User: The target is thioredoxin.

Target sequence: MRELTLYNEDNFREIERHEGVAVVRFSAPWCPPCQMSEDIFNHFAEQIESDIKVGKVNVDLAPVLTTKYEIWGMPSVLMFKDGQLVQRIPGVKSAGFYQQALLELKKGQ

Starting minibinder: DKHEDRALEGLSKEEKLAMLRFFYSIKKRMFQKVRRELRERLKAGRITDENQRELTTYLIRIKKRMAAVLRKMAAL

Co-folded model of the target and the binder:
């Protein structure tokens, strides 16, 4: 079972400095679609390579990250390569959608 | 925006209205949280001019997106 790191403004540089792929979900406990889709994301996270960083941000505790990464709705999943944001996936998506987005990111499209 | 518009495709009027109310409520709560952060940082003196501009710009932009959602609701 993969545990997801909680990122906030104090430790998010771990994502921004990571050489490789990272996937970060922005959500909030008061957000019903975030609640309904959490298991979908956790399932996706358990299916991907262990060298990919996977984590979550609670937007209530990270308003500067919310602003910096221009989060306009929730949930939102952001995918990074070598510290740079390369995929922005707003809304509830299937695990297959996230898997396909990750595949496209690795191809460098 | 485009993601939200695509989420409405094929929905009934009632389903579209429910979805739009939901989009609005999320943005309103995000607006309130960022506005609270800006106010707290200003009060404490813990803000650079750049961070103040960034937070203020975000508040303006999310307010515009909230207004756009209201216009879509009114057009149903």
């Amino acid at each position: 079972m993969r545990e997801l790191t909680l990122y906030n403004e104090d430790n998010f540089r771990e994502i921004e400095r990571h050489e490789g792929v990272a996937v970060v979900r922005f959500s909030a406990p008061w957000c019903p679609p975030c609640q309904m889709s959490e298991d979908i994301f956790n399932h996706f996270a358990e299916q991907i390579e262990s060298d990919i960083k996977v984590g979550k941000v609670n937007v209530d505790l990270a308003p500067v990250l919310t602003t910096k990464y221009e989060i306009w709705g929730m949930p939102s999943v952001l995918m990074f390569k070598d510290g740079q944001l390369v995929q922005r996936i707003p809304g509830v998506k299937s695990a297959g959608f996230y898997q396909q987005a990750l595949l496209e990111l690795k191809k460098g499209q | 925006d485009k993601h939200e518009d695509r989420a409405l495709e094929g929905l009934s009027k009632e389903e579209k209205l429910a979805m739009l109310r939901f989009f609005y409520s999320i943005k309103k709560r995000m607006f309130q949280k960022v506005r609270r952060e800006l106010r707290e940082r200003l009060k404490a003196g813990r803000i650079t001019d750049e961070n103040q501009r960034e937070l203020t710009t975000y508040l303006i932009r999310i307010k515009k997106r909230m207004a756009a959602v209201l216009r879509k609701m009114a057009a149903l």

Model: All structures and binding changes here come from computed predictions of each mutant's interface, not from measurements.

User: Is predicted binding worse or better with M30F in the binder?

Model: Worse. Met30, on binder helix 2, nestles against the target's Ile71, Trp72 and Met74. With phenylalanine there, the binder cannot be placed reliably, so perhaps this spot suits a flexible chain better than a rigid ring.

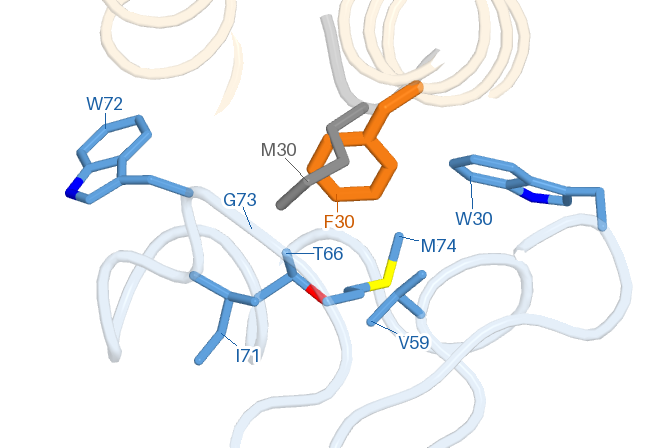
M30F near target Ile71, Trp72 and Met74, with the old side chain gray, the new one orange and target residues blue. Throughout, dashed lines are the polar contacts of just the one model drawn; the text goes by what most predictions agree on, which may be fewer bonds.

User: Is modelled binding enhanced by the E54Y mutant?

Model: Yes, greatly enhanced. On binder helix 3, Glu54 only grazes target Thr67, whereas tyrosine lies against both Thr67 and Lys68, probably covering nonpolar surface that glutamate leaves exposed. Binder Val34 and Asn51 also gain contacts with target Thr67 and Val64, respectively, and binder Lys33 hydrogen-bonds to the backbone of target Asp60. This becomes the current lead.

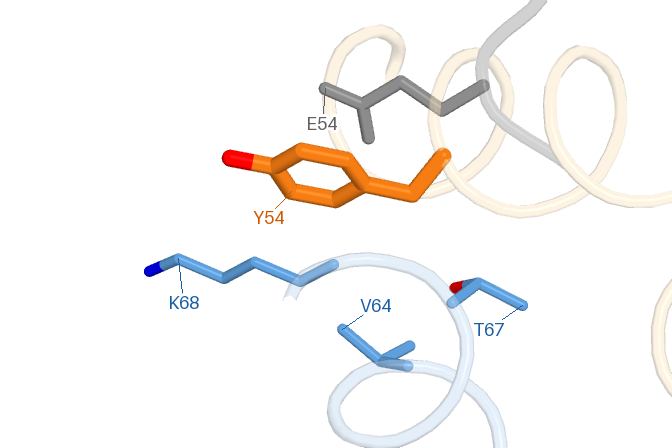
E54Y beside target Val64, Thr67 and Lys68.

User: What are I26T, K27E and R29S together likely to do to binding?

Model: Likely diminish it sharply. In the current lead, Ile26 and Arg29 of helix 2 rest against target Trp30, while binder Lys27 hydrogen-bonds to the backbone of target Trp72. The mutant has no dependable bound structure. Smaller side chains may uncover the Trp30 ring, and glutamate cannot donate lysine's hydrogen bond, but these effects cannot be separated.

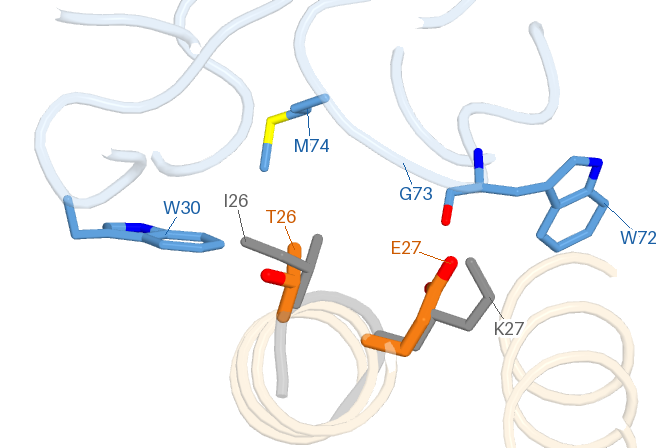
I26T and K27E laid onto the earlier design's pose, near target Trp30, Trp72, Gly73 and Met74.

User: Is binding expected to be worse or better with L55R?

Model: Much worse. Leu55, on binder helix 3, touches the target's Pro63 and Thr67, and the mutant's placement is uncertain. A long, charged side chain is probably hard to bury there.

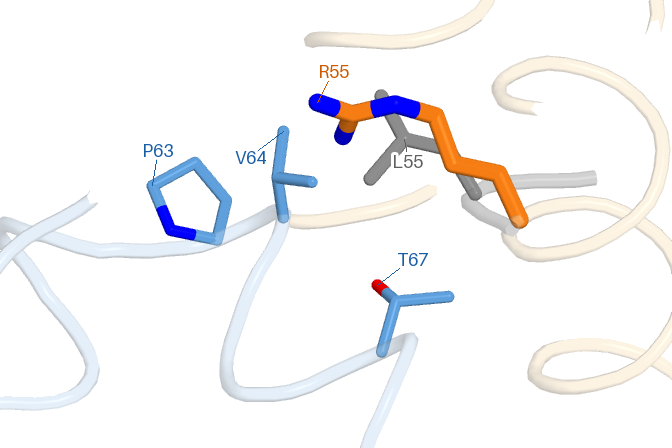
L55R beside target Pro63, Val64 and Thr67.

User: Does R29Y enhance predicted binding?

Model: No, it is essentially unaltered. Tyrosine keeps arginine's contact with target Trp30 and adds a hydrogen bond to target Asp60, while binder Met30 loses touch with target Met74. The gains and losses may cancel, and the current lead keeps Arg29.

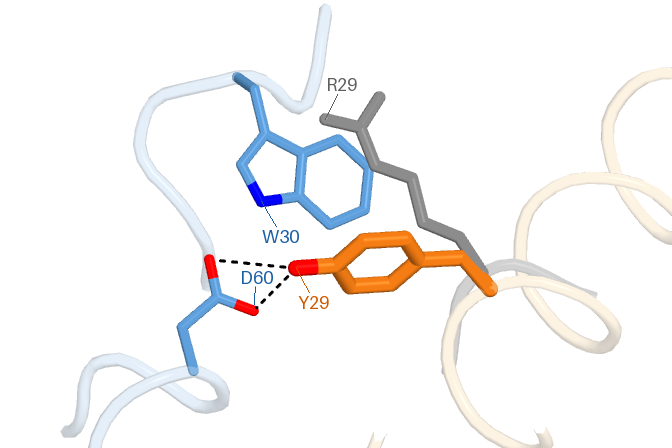
R29Y beside target Trp30 and Asp60.

User: What's I62M likely to do to binding?

Model: Likely enhance it. Both side chains reach target Trp72 from binder helix 3, and unbranched methionine may mould itself better to the ring. The contacts alone don't explain the gain, since binder Lys33 loses its hydrogen bond and binder Tyr54 its contact with target Thr67. I62M joins E54Y in the current lead.

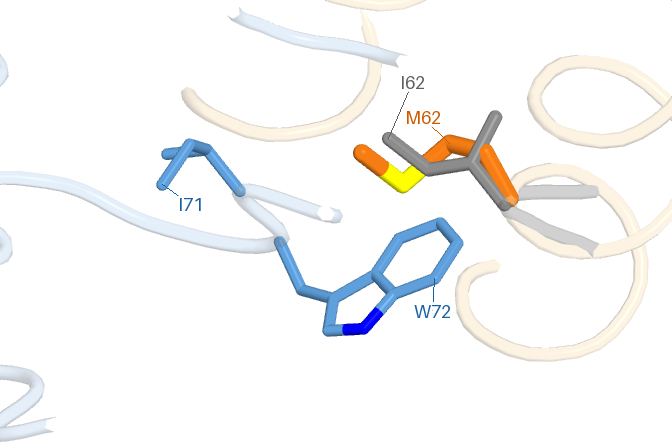
I62M beside target Ile71 and Trp72.

User: Is modelled binding worse or better with D1A, R29V and R65Q?

Model: Far worse. Binder Asp1, in a loop, just brushes target Trp72, and alanine makes no lasting contact. Binder Val29 and Gln65 still meet target Trp30 and Trp72, respectively, but binder Tyr58 loses target Thr66. The shorter side chains may cover the tryptophans less well than the arginines, though no single replacement can be blamed.

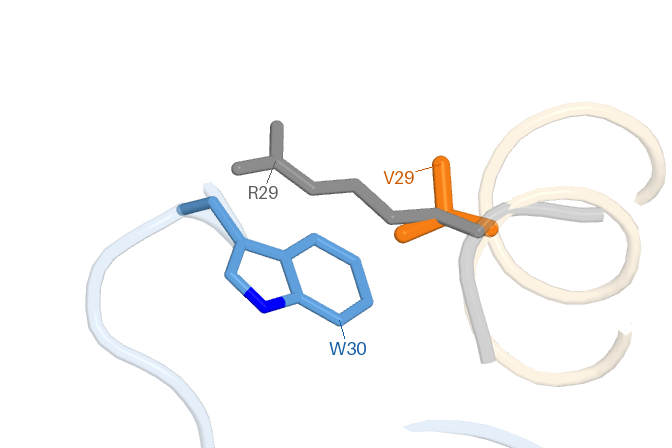
R29V beside target Trp30.

User: Is binding predicted to be enhanced by Y54W?

Model: No, diminished. In the current lead, Tyr54 leans on target Lys68. Tryptophan reaches target Val64 and Thr67 as well, but binder Leu55 loses its own contact with Val64, suggesting that the larger ring crowds its neighbour.

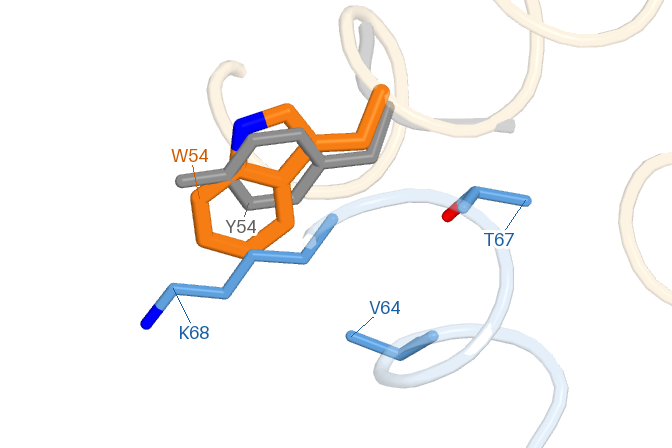
Y54W beside target Val64, Thr67 and Lys68.

User: What's K13P likely to do to binding?

Model: Likely nothing. Neither lysine nor proline at this position on binder helix 2 holds a contact with the target. Binder His3 newly touches target Gly91 without evident benefit, and the current lead stands.

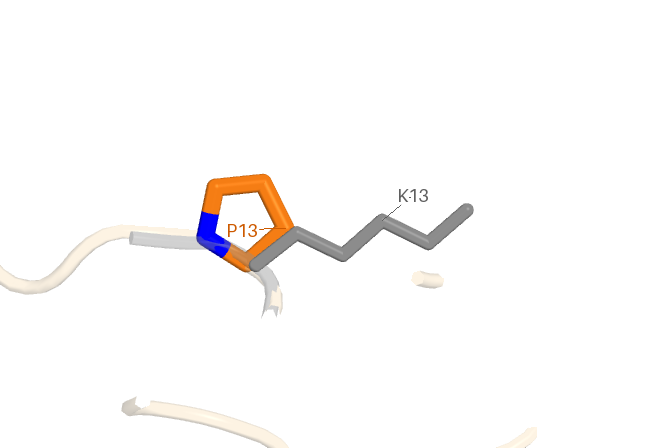
K13P, with no target residue close enough to be drawn.

User: Is predicted binding worse or better with E37R?

Model: Neither; it is about the same. Like glutamate, arginine reaches target Pro63 from binder helix 2. It adds a hydrogen bond to the backbone of target Asp60, which also gains a salt bridge with binder Lys33. These polar links may only repay the cost of shedding water, and the replacement is not kept.

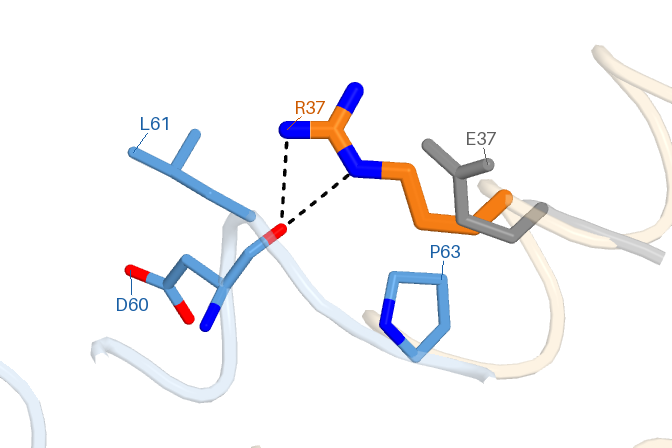
E37R beside target Asp60, Leu61 and Pro63.

User: Is computed binding enhanced by the mutant combining H3F, V34Y and N51V?

Model: No, diminished. On binder helix 1, Phe3 keeps histidine's contact with target Pro90 and adds Gly91, while binder Val51 stays against target Val64. Where binder Val34 touches only target Thr67, tyrosine also reaches Pro63 and hydrogen-bonds to Thr66 and the Val59 backbone. However, binder Met30 loses target Ile71 and Trp72, and binder Arg41 loses its salt bridge to target Glu9. Added bulk may shift helix 2, but the cause is not isolated.

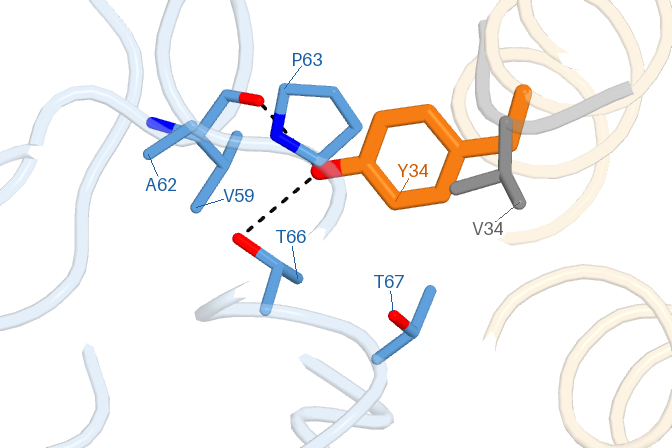
V34Y among target Val59, Pro63, Thr66 and Thr67.

User: What's R65T likely to do to binding?

Model: Likely diminish it. Arg65, on binder helix 3, lies against target Trp72, whereas threonine makes no persistent contact. It is probably too short to reach the ring.

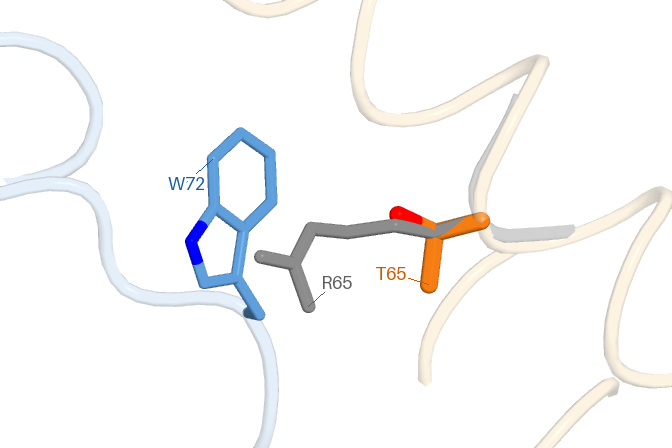
R65T beside target Trp72.

User: Is binding expected to be worse or better with R29L?

Model: Worse. Leucine still touches target Trp30, and binder Lys33 even gains a salt bridge with target Asp60, so the contacts offer no clear reason. Since tyrosine matches arginine here, the site may prefer a long side chain with a flat group and a polar tip.

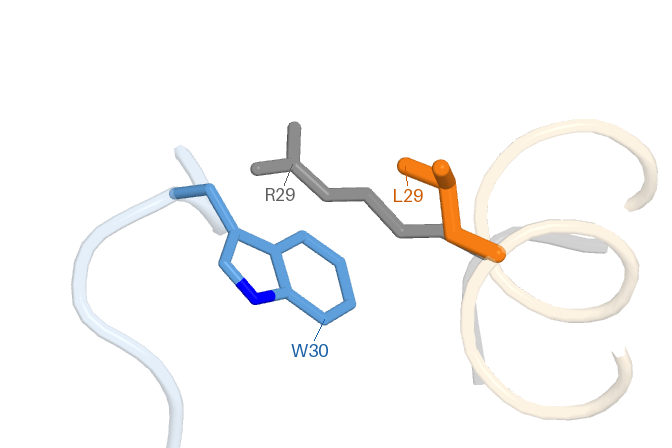
R29L beside target Trp30.

User: Does Y54A enhance modelled binding?

Model: No, it is greatly diminished. Alanine gives up tyrosine's contact with target Lys68 and scarcely reaches Thr67. Binder Val34 and Tyr58 also lose their packing against target Thr67 and Ile71, respectively, so the ring may steady the surrounding interface.

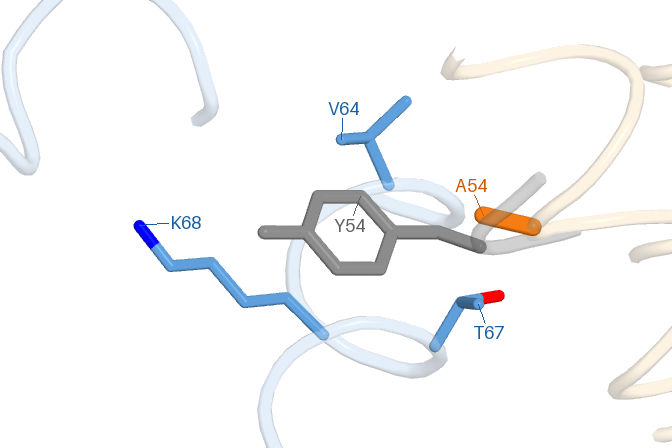
Y54A beside target Val64, Thr67 and Lys68.

User: What are R29L, L55T and R61M likely to do to binding?

Model: Likely diminish it severely. Binder Leu29 stays against target Trp30, while binder Thr55 keeps leucine's contact with target Thr67 but loses Val64. On binder helix 3, Met61 still meets target Trp72 but lacks arginine's salt bridge to Glu70. R29L is unfavorable alone, and the lost packing and charge pairing plausibly add to the cost.

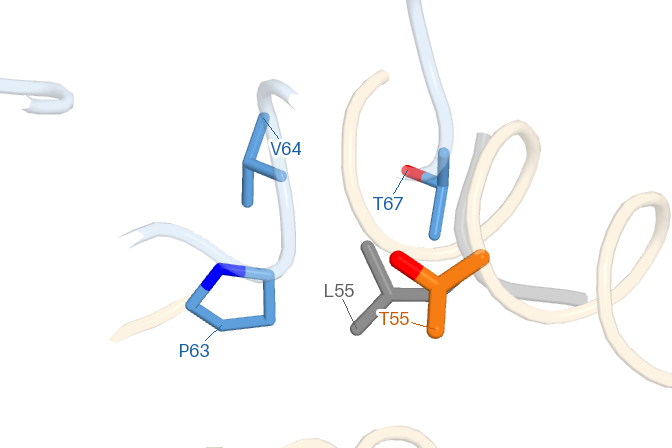
L55T beside target Pro63, Val64 and Thr67.

User: Is predicted binding worse or better with F22Q, K33I and E37A?

Model: Better. All three lie on binder helix 2. Phe22 touches target Pro32 and Pro33, and glutamine keeps only Pro33. Binder Ile33 retains lysine's contact with target Asp60 and adds Trp30, while binder Ala37 still meets target Pro63. Elsewhere, binder Ile26 gains target Pro33 and Met74, and binder His3 hydrogen-bonds to the backbone of target Pro90. The helix may sit more snugly, though the credit belongs to the set. All three enter the current lead.

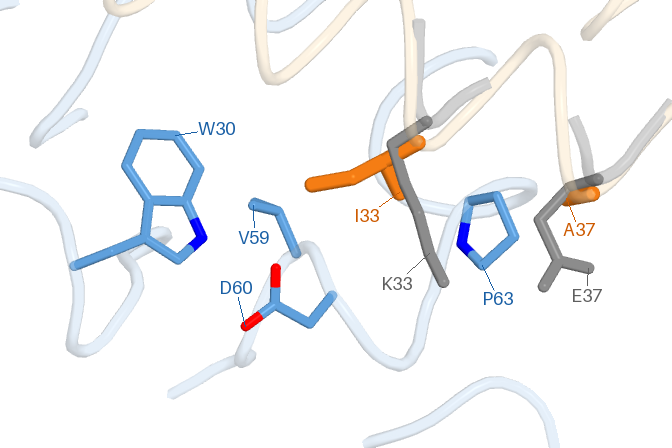
K33I and E37A near target Trp30, Val59, Asp60 and Pro63.

User: Which design ranks highest overall?

Model: The one carrying F22Q, K33I, E37A, E54Y and I62M. It is predicted to bind far better than the starting design, with a confidently modelled interface.

Its sequence: DKHEDRALEGLSKEEKLAMLRQFYSIKKRMFQIVRRALRERLKAGRITDENQRYLTTYLIRMKKRMAAVLRKMAAL

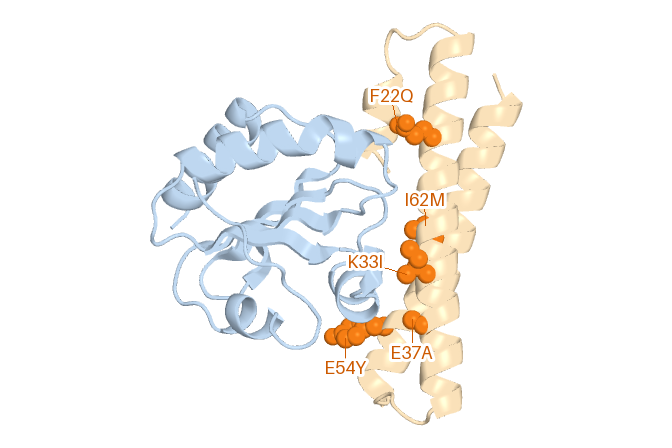
The whole final complex, with the target pale blue, the binder pale orange and side chains that differ from the start as orange spheres.

User: What does this target want from a binder?

Model: The predictions favor covering the target's two loop tryptophans. Trp72 is surrounded by binder Met30, Tyr58, Arg61, Met62 and Arg65, mostly long, flexible side chains, and binder Lys27 bonds to its backbone. Target Trp30 meets binder Ile26, Ile33 and Arg29, with tyrosine an equal alternative at 29.

Along the target helix from Pro63 to Lys68, they favor tyrosine at binder position 54 and nonpolar leucine at 55. Salt bridges from binder Arg41 and Arg61 to target Glu9 and Glu70 complete the interface, while binder position 37 tolerates varied side chains.

They disfavor phenylalanine at binder position 30, leucine at 29, arginine at 55, a short threonine at 65, and alanine, glutamate or tryptophan at 54. Extra contacts bring no predicted benefit when binder Met30 or Leu55 loses packing in exchange.